The target is HipB, the antitoxin of a type II toxin-antitoxin system from Gammaproteobacteria.

Target sequence: MIYSPKQLANQLLLIRTKNNWTQQDIAAKAGVKQATISNFENDPERCQLQTVFKIMQALQVHMQVSDTALNTMSDEDSW

Starting nanobody, numbered sequentially along the chain: QVQLQESGGGLVQPGGSLRLSCAASGSISGLQAMGWYRQPPGKQREWVATILRSGSILYADSVKGRFAISRDNAKNTVYLQMNDLKPEDTAVYYCNAYEGDSQSWGQGTQVTVSS

Here is the predicted structure of the unmutated complex.
């Protein structure tokens, strides 16, 4: 579960390194400069949201938004 | 300018365990991640596990639950604990380190799982 820009950046860095992709590879796919990728990985809290989405698309990942107030296991029929 | 030295490889029976070590030296203060890759005989190198400077970890599906990556910050060493080894885990295991666009690789350590 991701709760912060730093947690998101860490997860995206894992995906980039797992795939042996360079910052330059991702920058080219995202249409941004390599420095933008570097700045995101080092200081994600200052990155514009539009840029974060470009990076996510270049890394072939998607954002899902869910209600974190999920009830605990009420799928059993009482009646 | 990061130097990586793997150790701990060897011959082991199926179901056995090995612990690999990767000691990092040189200009290591800026490393973002360290990890392990492996190259099975006659196949392409494949990713195994990564640990970030932050402590976040990811594993390949084929080793999840059997392998554990960890780091000793005092020794600048990353470990790969390999349990329940199978013949398909036979490979040269390489340590890797990332800083920005720079990558460093070790020379590799052979792991052979054979009955």
């Amino acid at each position: 579960m991701i709760y912060s820009p730093k947690q998101l950046a860490n997860q995206l860095l894992l995906i980039r390194t797992k795939n042996n992709w360079t910052q330059q590879d991702i920058a080219a796919k995202a249409g941004v400069k390599q420095a933008t990728i570097s700045n995101f990985e080092n200081d994600p809290e200052r990155c514009q949201l539009q840029t974060v989405f470009k990076i996510m698309q270049a890394l072939q990942v998607h954002m899902q938004v869910s209600d974190t107030a999920l009830n605990t296991m009420s799928d059993e029929d009482s009646w | 300018q990061v130097q990586l030295q793997e150790s701990g490889g060897g011959l082991v029976q199926p179901g056995g365990s090995l612990r690999l070590s990767c000691a990092a030296s040189g200009s290591i203060s800026g490393l973002q991640a360290m990890g392990w890759y492996r190259q099975p005989p006659g196949k392409q190198r494949e990713w195994v596990a990564t640990i970030l400077r932050s402590g976040s970890i990811l594993y390949a599906d084929s080793v999840k639950g059997r392998f554990a990556i960890s780091r000793d910050n005092a020794k600048n060493t990353v470990y790969l604990q390999m349990n329940d080894l199978k013949p398909e885990d036979t490979a040269v295991y390489y340590c890797n380190a990332y800083e920005g666009d720079s990558q460093s690789w070790g020379q590799g350590t052979q792991v052979t799982v054979s009955s």

Every structure here is computed rather than measured, and every verdict on binding is a prediction drawn from a modeled interface.

The first step is Q103K, in the nanobody's CDR3, and the model suggests that it raises affinity. The starting design has no convincing placement on HipB. With lysine there is one: K103 hydrogen-bonds to both the side chain and backbone of target N20 and rests against N20 and T22. A long side chain ending in a hydrogen-bond donor seems to suit this polar loop. This variant becomes the reference, the design that each new step builds on and is compared with.

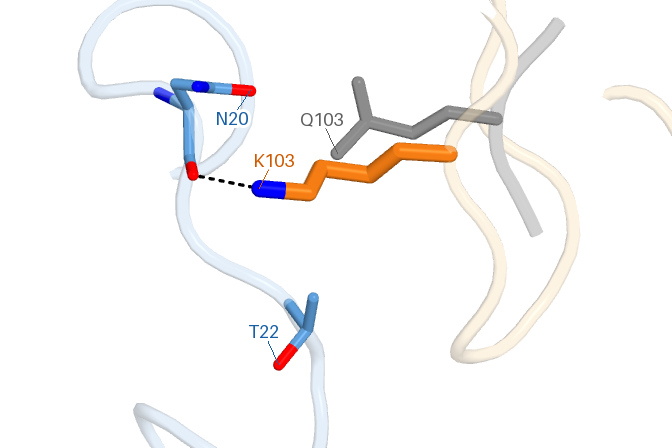
Q103K beside target N20 and T22, with the old side chain in gray, the new one in orange and target residues in blue. Dashes in these pictures mark polar contacts in a single prediction; the description keeps to bonds found in a majority of the models.

Predicted binding after T50Y, in CDR2, is much weaker. The small threonine sits against L14 on a target helix, whereas the tyrosine variant cannot be placed reliably. The ring may be too large for the space.

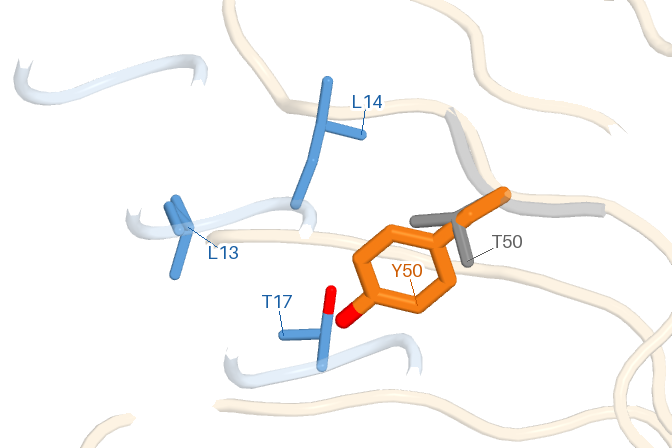
T50Y laid onto the reference pose, near target L13, L14 and T17.

D101H, in CDR3, loosens the nanobody's modeled hold. The aspartate hydrogen-bonds to target T22 and the backbone of Q23 and Q24, and lies against Q24 and Q34. With histidine the pose becomes uncertain, perhaps because a ring cannot reproduce that compact bonding geometry.

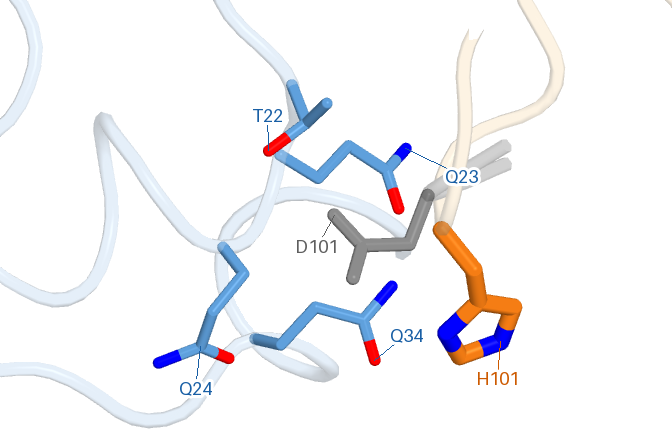
D101H with target T22, Q23, Q24 and Q34.

Next door, G100A is a probable impairment. The glycine only brushes target R16 and Q23, yet adding a methyl group leaves no dependable pose. The loop may need glycine's flexibility, or there may be no room for a side chain.

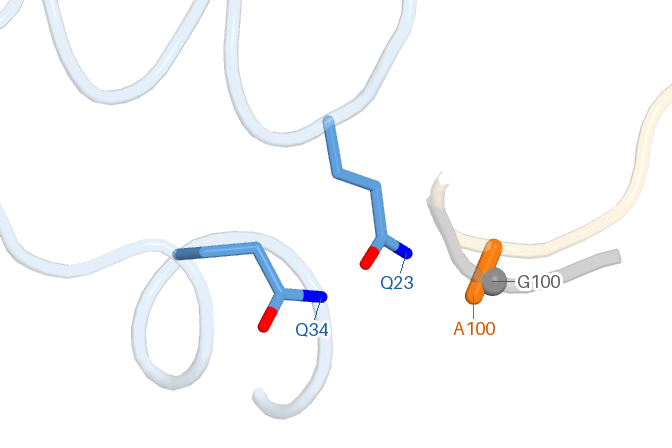
G100A near target Q23 and Q34.

Computed binding by the T50F variant trails the reference badly. The threonine's contact with target L14 again gives way to an unsettled complex. Phenylalanine lacks tyrosine's hydroxyl, so their shared bulk is the likelier problem.

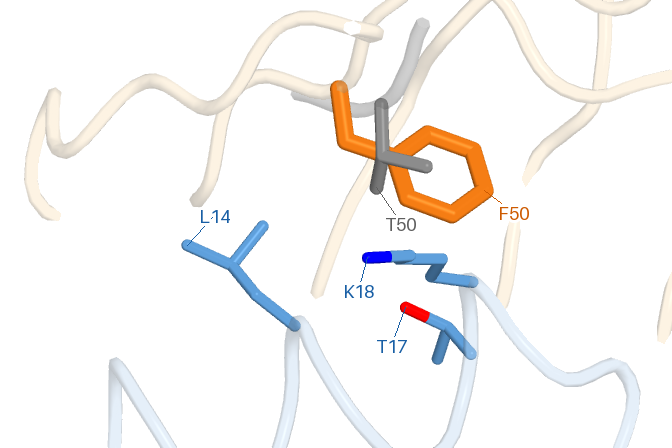
T50F near target L14, T17 and K18.

The model suggests that Q32I+G100K+D101L lowers affinity sharply, and it finds no clear pose. Q32, in CDR1, had hydrogen-bonded to target R16 and E41, and D101 to the T22–Q24 stretch. Hydrocarbon side chains can make none of those bonds, and the glycine is gone too, so the blame cannot be assigned to one mutation.

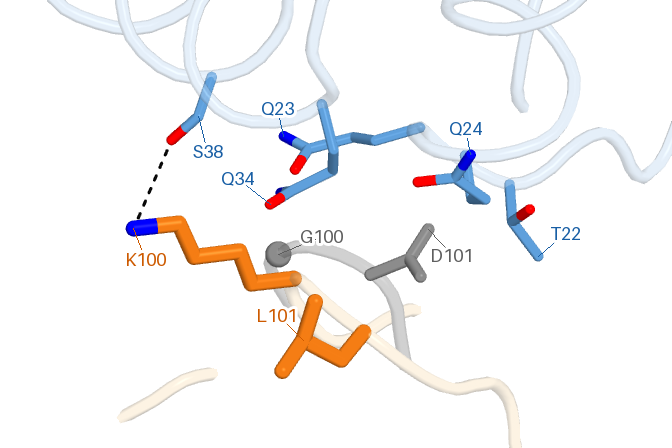
D101L and G100K with target T22, Q23, Q24, Q34 and S38.

After G100L, binding is expected to be much weaker. Where glycine grazed target R16 and Q23, leucine yields no trustworthy arrangement. It costs more than alanine did, which fits a shortage of space.

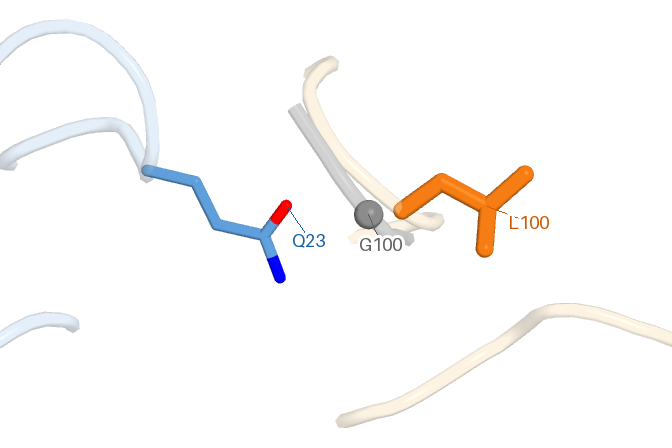
G100L beside target Q23.

K103R leaves the predicted hold about as it was. Arginine makes the same hydrogen bonds to target N20 and the same contacts with N20 and T22, so either long, positively charged donor appears to serve. The reference keeps lysine.

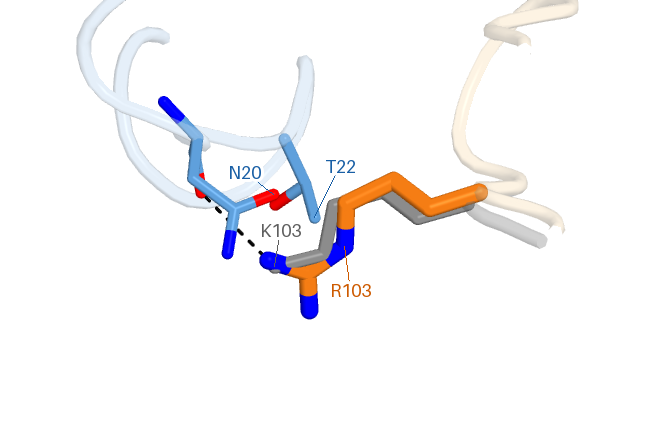
K103R with target N20 and T22.

Q32I+L52A+Y98F is a probable wash. I32 trades hydrogen bonds with target R16 and E41 for packing against L13. In CDR2, L52 had covered target N10, L13 and L14, while alanine just skims the two leucines. In CDR3, F98 stays against target T17 and N20 but lacks the tyrosine's hydrogen bonds to them, and the nanobody's K103 also loses a bond to N20. The mutations could be individually neutral or could offset one another. None is carried forward here.

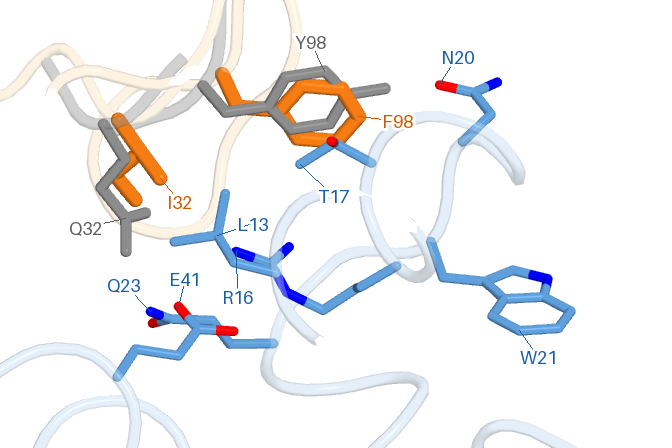
Y98F and Q32I with target L13, R16, T17, N20, W21, Q23 and E41.

Modeled binding by S56H+I57T+G100N falls short of the reference. In CDR2, S56 had lightly touched target N10 and L14, and I57 only L14. The variant has no assured pose. Losing G100 could be enough, given the earlier substitutions there, so this says little about the CDR2 pair.

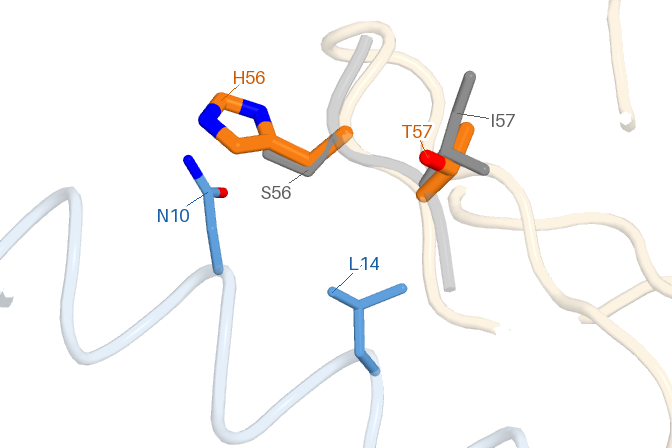
S56H and I57T near target N10 and L14.

For S54D+G100E+D101E, the model suggests lower affinity and cannot settle on a placement. S54, in CDR2, had hydrogen-bonded to target N10. Glutamate keeps the charge of D101 but may overshoot the target backbone at Q23 and Q24, although the simultaneous loss of G100 clouds that reading.

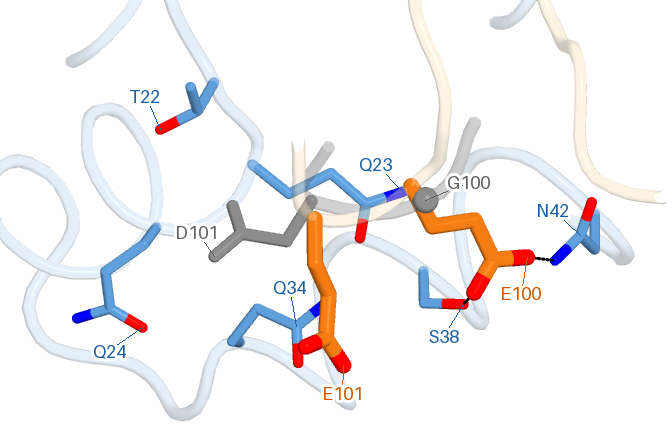
D101E and G100E with target T22, Q23, Q24, Q34, S38 and N42.

Binding after A33D+T50K+Y98L is predicted to be weaker, with the pose in doubt. A33, in CDR1, had rested on target T17, T50 on L14, and Y98 on T17 and N20. Putting charges into two packing sites while removing an aromatic ring offers several plausible causes.

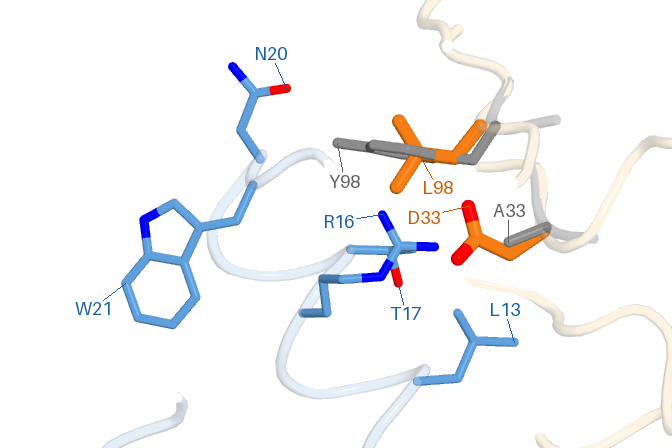
Y98L and A33D laid onto the reference pose, with target L13, R16, T17, N20 and W21.

T50I+L58G+K103G leaves the computed hold far looser, and no firm pose emerges. Both T50 and its CDR2 neighbor L58 had leaned on target L14. The glycines remove the side chains behind the L58 contact and the K103 bonds to target N20, so isoleucine at 50 cannot be judged separately.

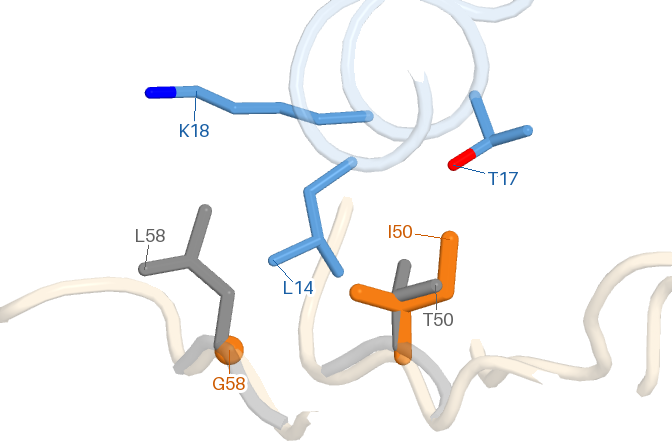
T50I and L58G laid onto the reference pose, near target L14, T17 and K18.

K103T alone is a probable impairment, again without a secure placement. Threonine can donate a hydrogen bond, but it is presumably too short to reach target N20 as lysine and arginine do.

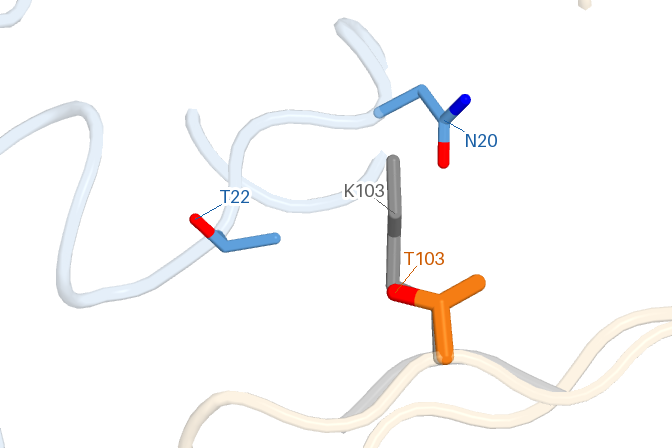
K103T beside target N20 and T22.

Predicted binding by the Y98F variant far surpasses the reference, and it takes over that role. The ring still lies against target T17 and N20, while the hydrogen bonds to N20 and the T17 backbone disappear with the hydroxyl. The contacts alone do not explain the gain, though a partly buried hydroxyl may cost more in lost water interactions than its bonds repay. In hindsight, Q32I, L52A or both probably masked this benefit earlier.

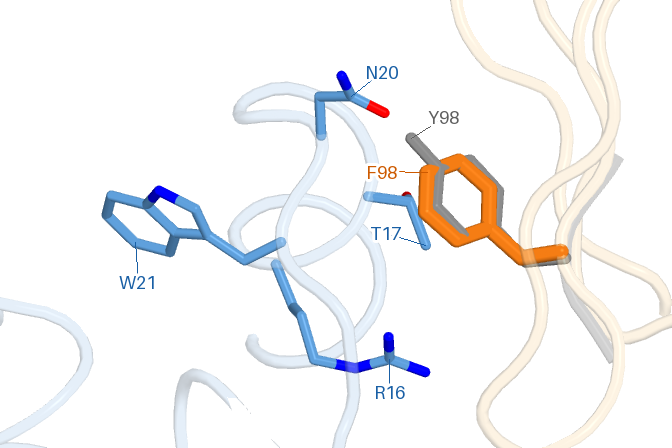
Y98F with target R16, T17, N20 and W21.

The model suggests that G30S+Q32I+K103T leaves affinity much lower. Position 30, in CDR1, makes no lasting target contact as either residue. Q32 had packed against target L13 and hydrogen-bonded to R16 and E41, whereas isoleucine merely brushes L13 and R16. T103 hardly reaches target N20, and the nanobody's framework Y37 loses its bond to the N20 backbone. The weakened grip on that loop echoes K103T alone, though the other mutations may contribute.

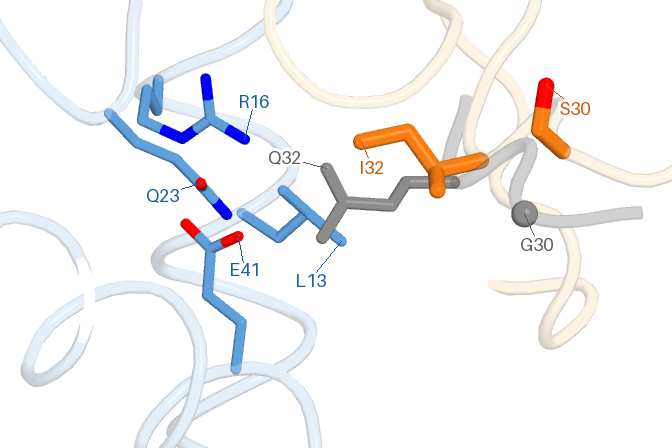
Q32I and G30S with target L13, R16, Q23 and E41.

Modeled binding after Q32E+S54Q+D101N is stronger, making this the new reference. E32 gives up the bonds to target R16 and E41 and only grazes L13, while Q54 keeps a faint touch with target N10 in place of a hydrogen bond. N101 preserves the bonds to the target's Q23 and Q24 backbone and the contact with Q34, adds a bond from its own backbone to Q23, and shifts its packing from Q24 to Q23. Asparagine offers aspartate's size without its charge and is a tempting explanation, but no variant isolates it.

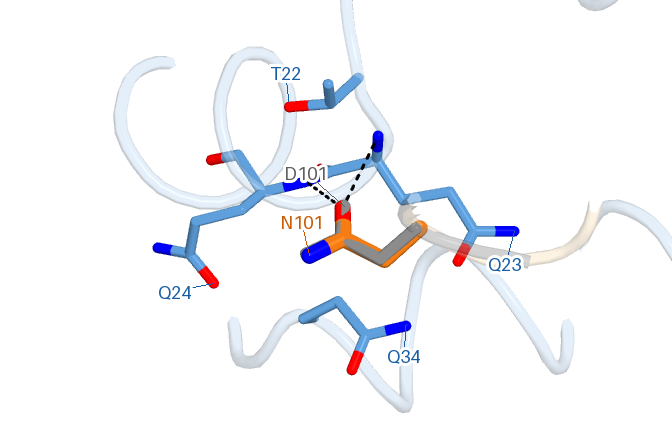
D101N with target T22, Q23, Q24 and Q34.

N101R leaves the predicted hold much looser. Arginine retains contact with target Q34 but loses the hydrogen bonds to Q23 and Q24, probably because it is too long to fit there. The nanobody's E32 also ends up near target E41, an unfavorable pairing of negative charges.

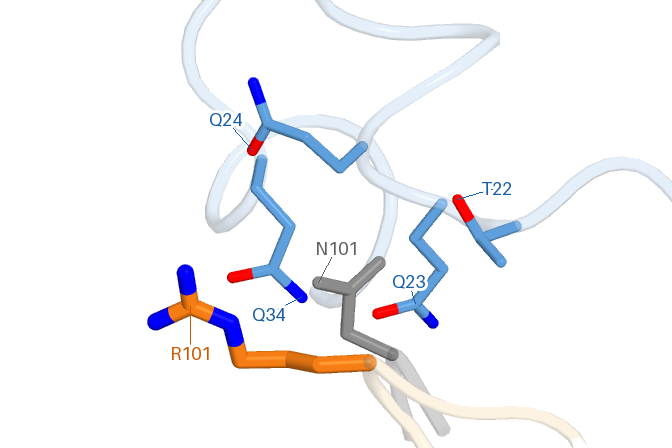
N101R with target T22, Q23, Q24 and Q34.

The best design overall therefore carries Q32E+S54Q+Y98F+D101N+Q103K. It has a confidently modeled interface and is predicted to bind far better than the start.

Final nanobody: QVQLQESGGGLVQPGGSLRLSCAASGSISGLEAMGWYRQPPGKQREWVATILRQGSILYADSVKGRFAISRDNAKNTVYLQMNDLKPEDTAVYYCNAFEGNSKSWGQGTQVTVSS

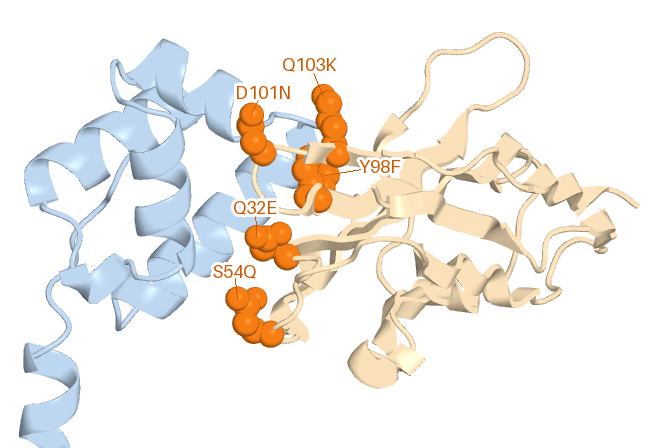
The final complex, with the target in pale blue, the nanobody in pale orange and the side chains that differ from the start as orange spheres.

What the predictions favor against HipB is close packing along the target helix from N10 to K18, paired with well-placed hydrogen bonds from N20 to Q24. On the helix, the nanobody's L52 covers N10, L13 and L14, its L58 covers L14 and K18, and its small A33 and T50 fit against T17 and L14. The framework helps too: W47 rests on target K18, Y37 bonds to the backbone of T17 and K18, and W105 lies against N20.

In CDR3, the predictions favor phenylalanine over tyrosine at 98, against target T17 and N20, and glycine at 100. Position 101 does best with a short polar side chain, asparagine or aspartate, that can bond to the target backbone at Q23 and Q24. Position 103 calls for a long donor, lysine or arginine, reaching target N20. Hydrogen bonds from nanobody positions 32 and 54 appear dispensable, at least alongside N101. The changes to avoid are aromatic rings at 50, a side chain at 100, bulky residues at 101 and short ones at 103.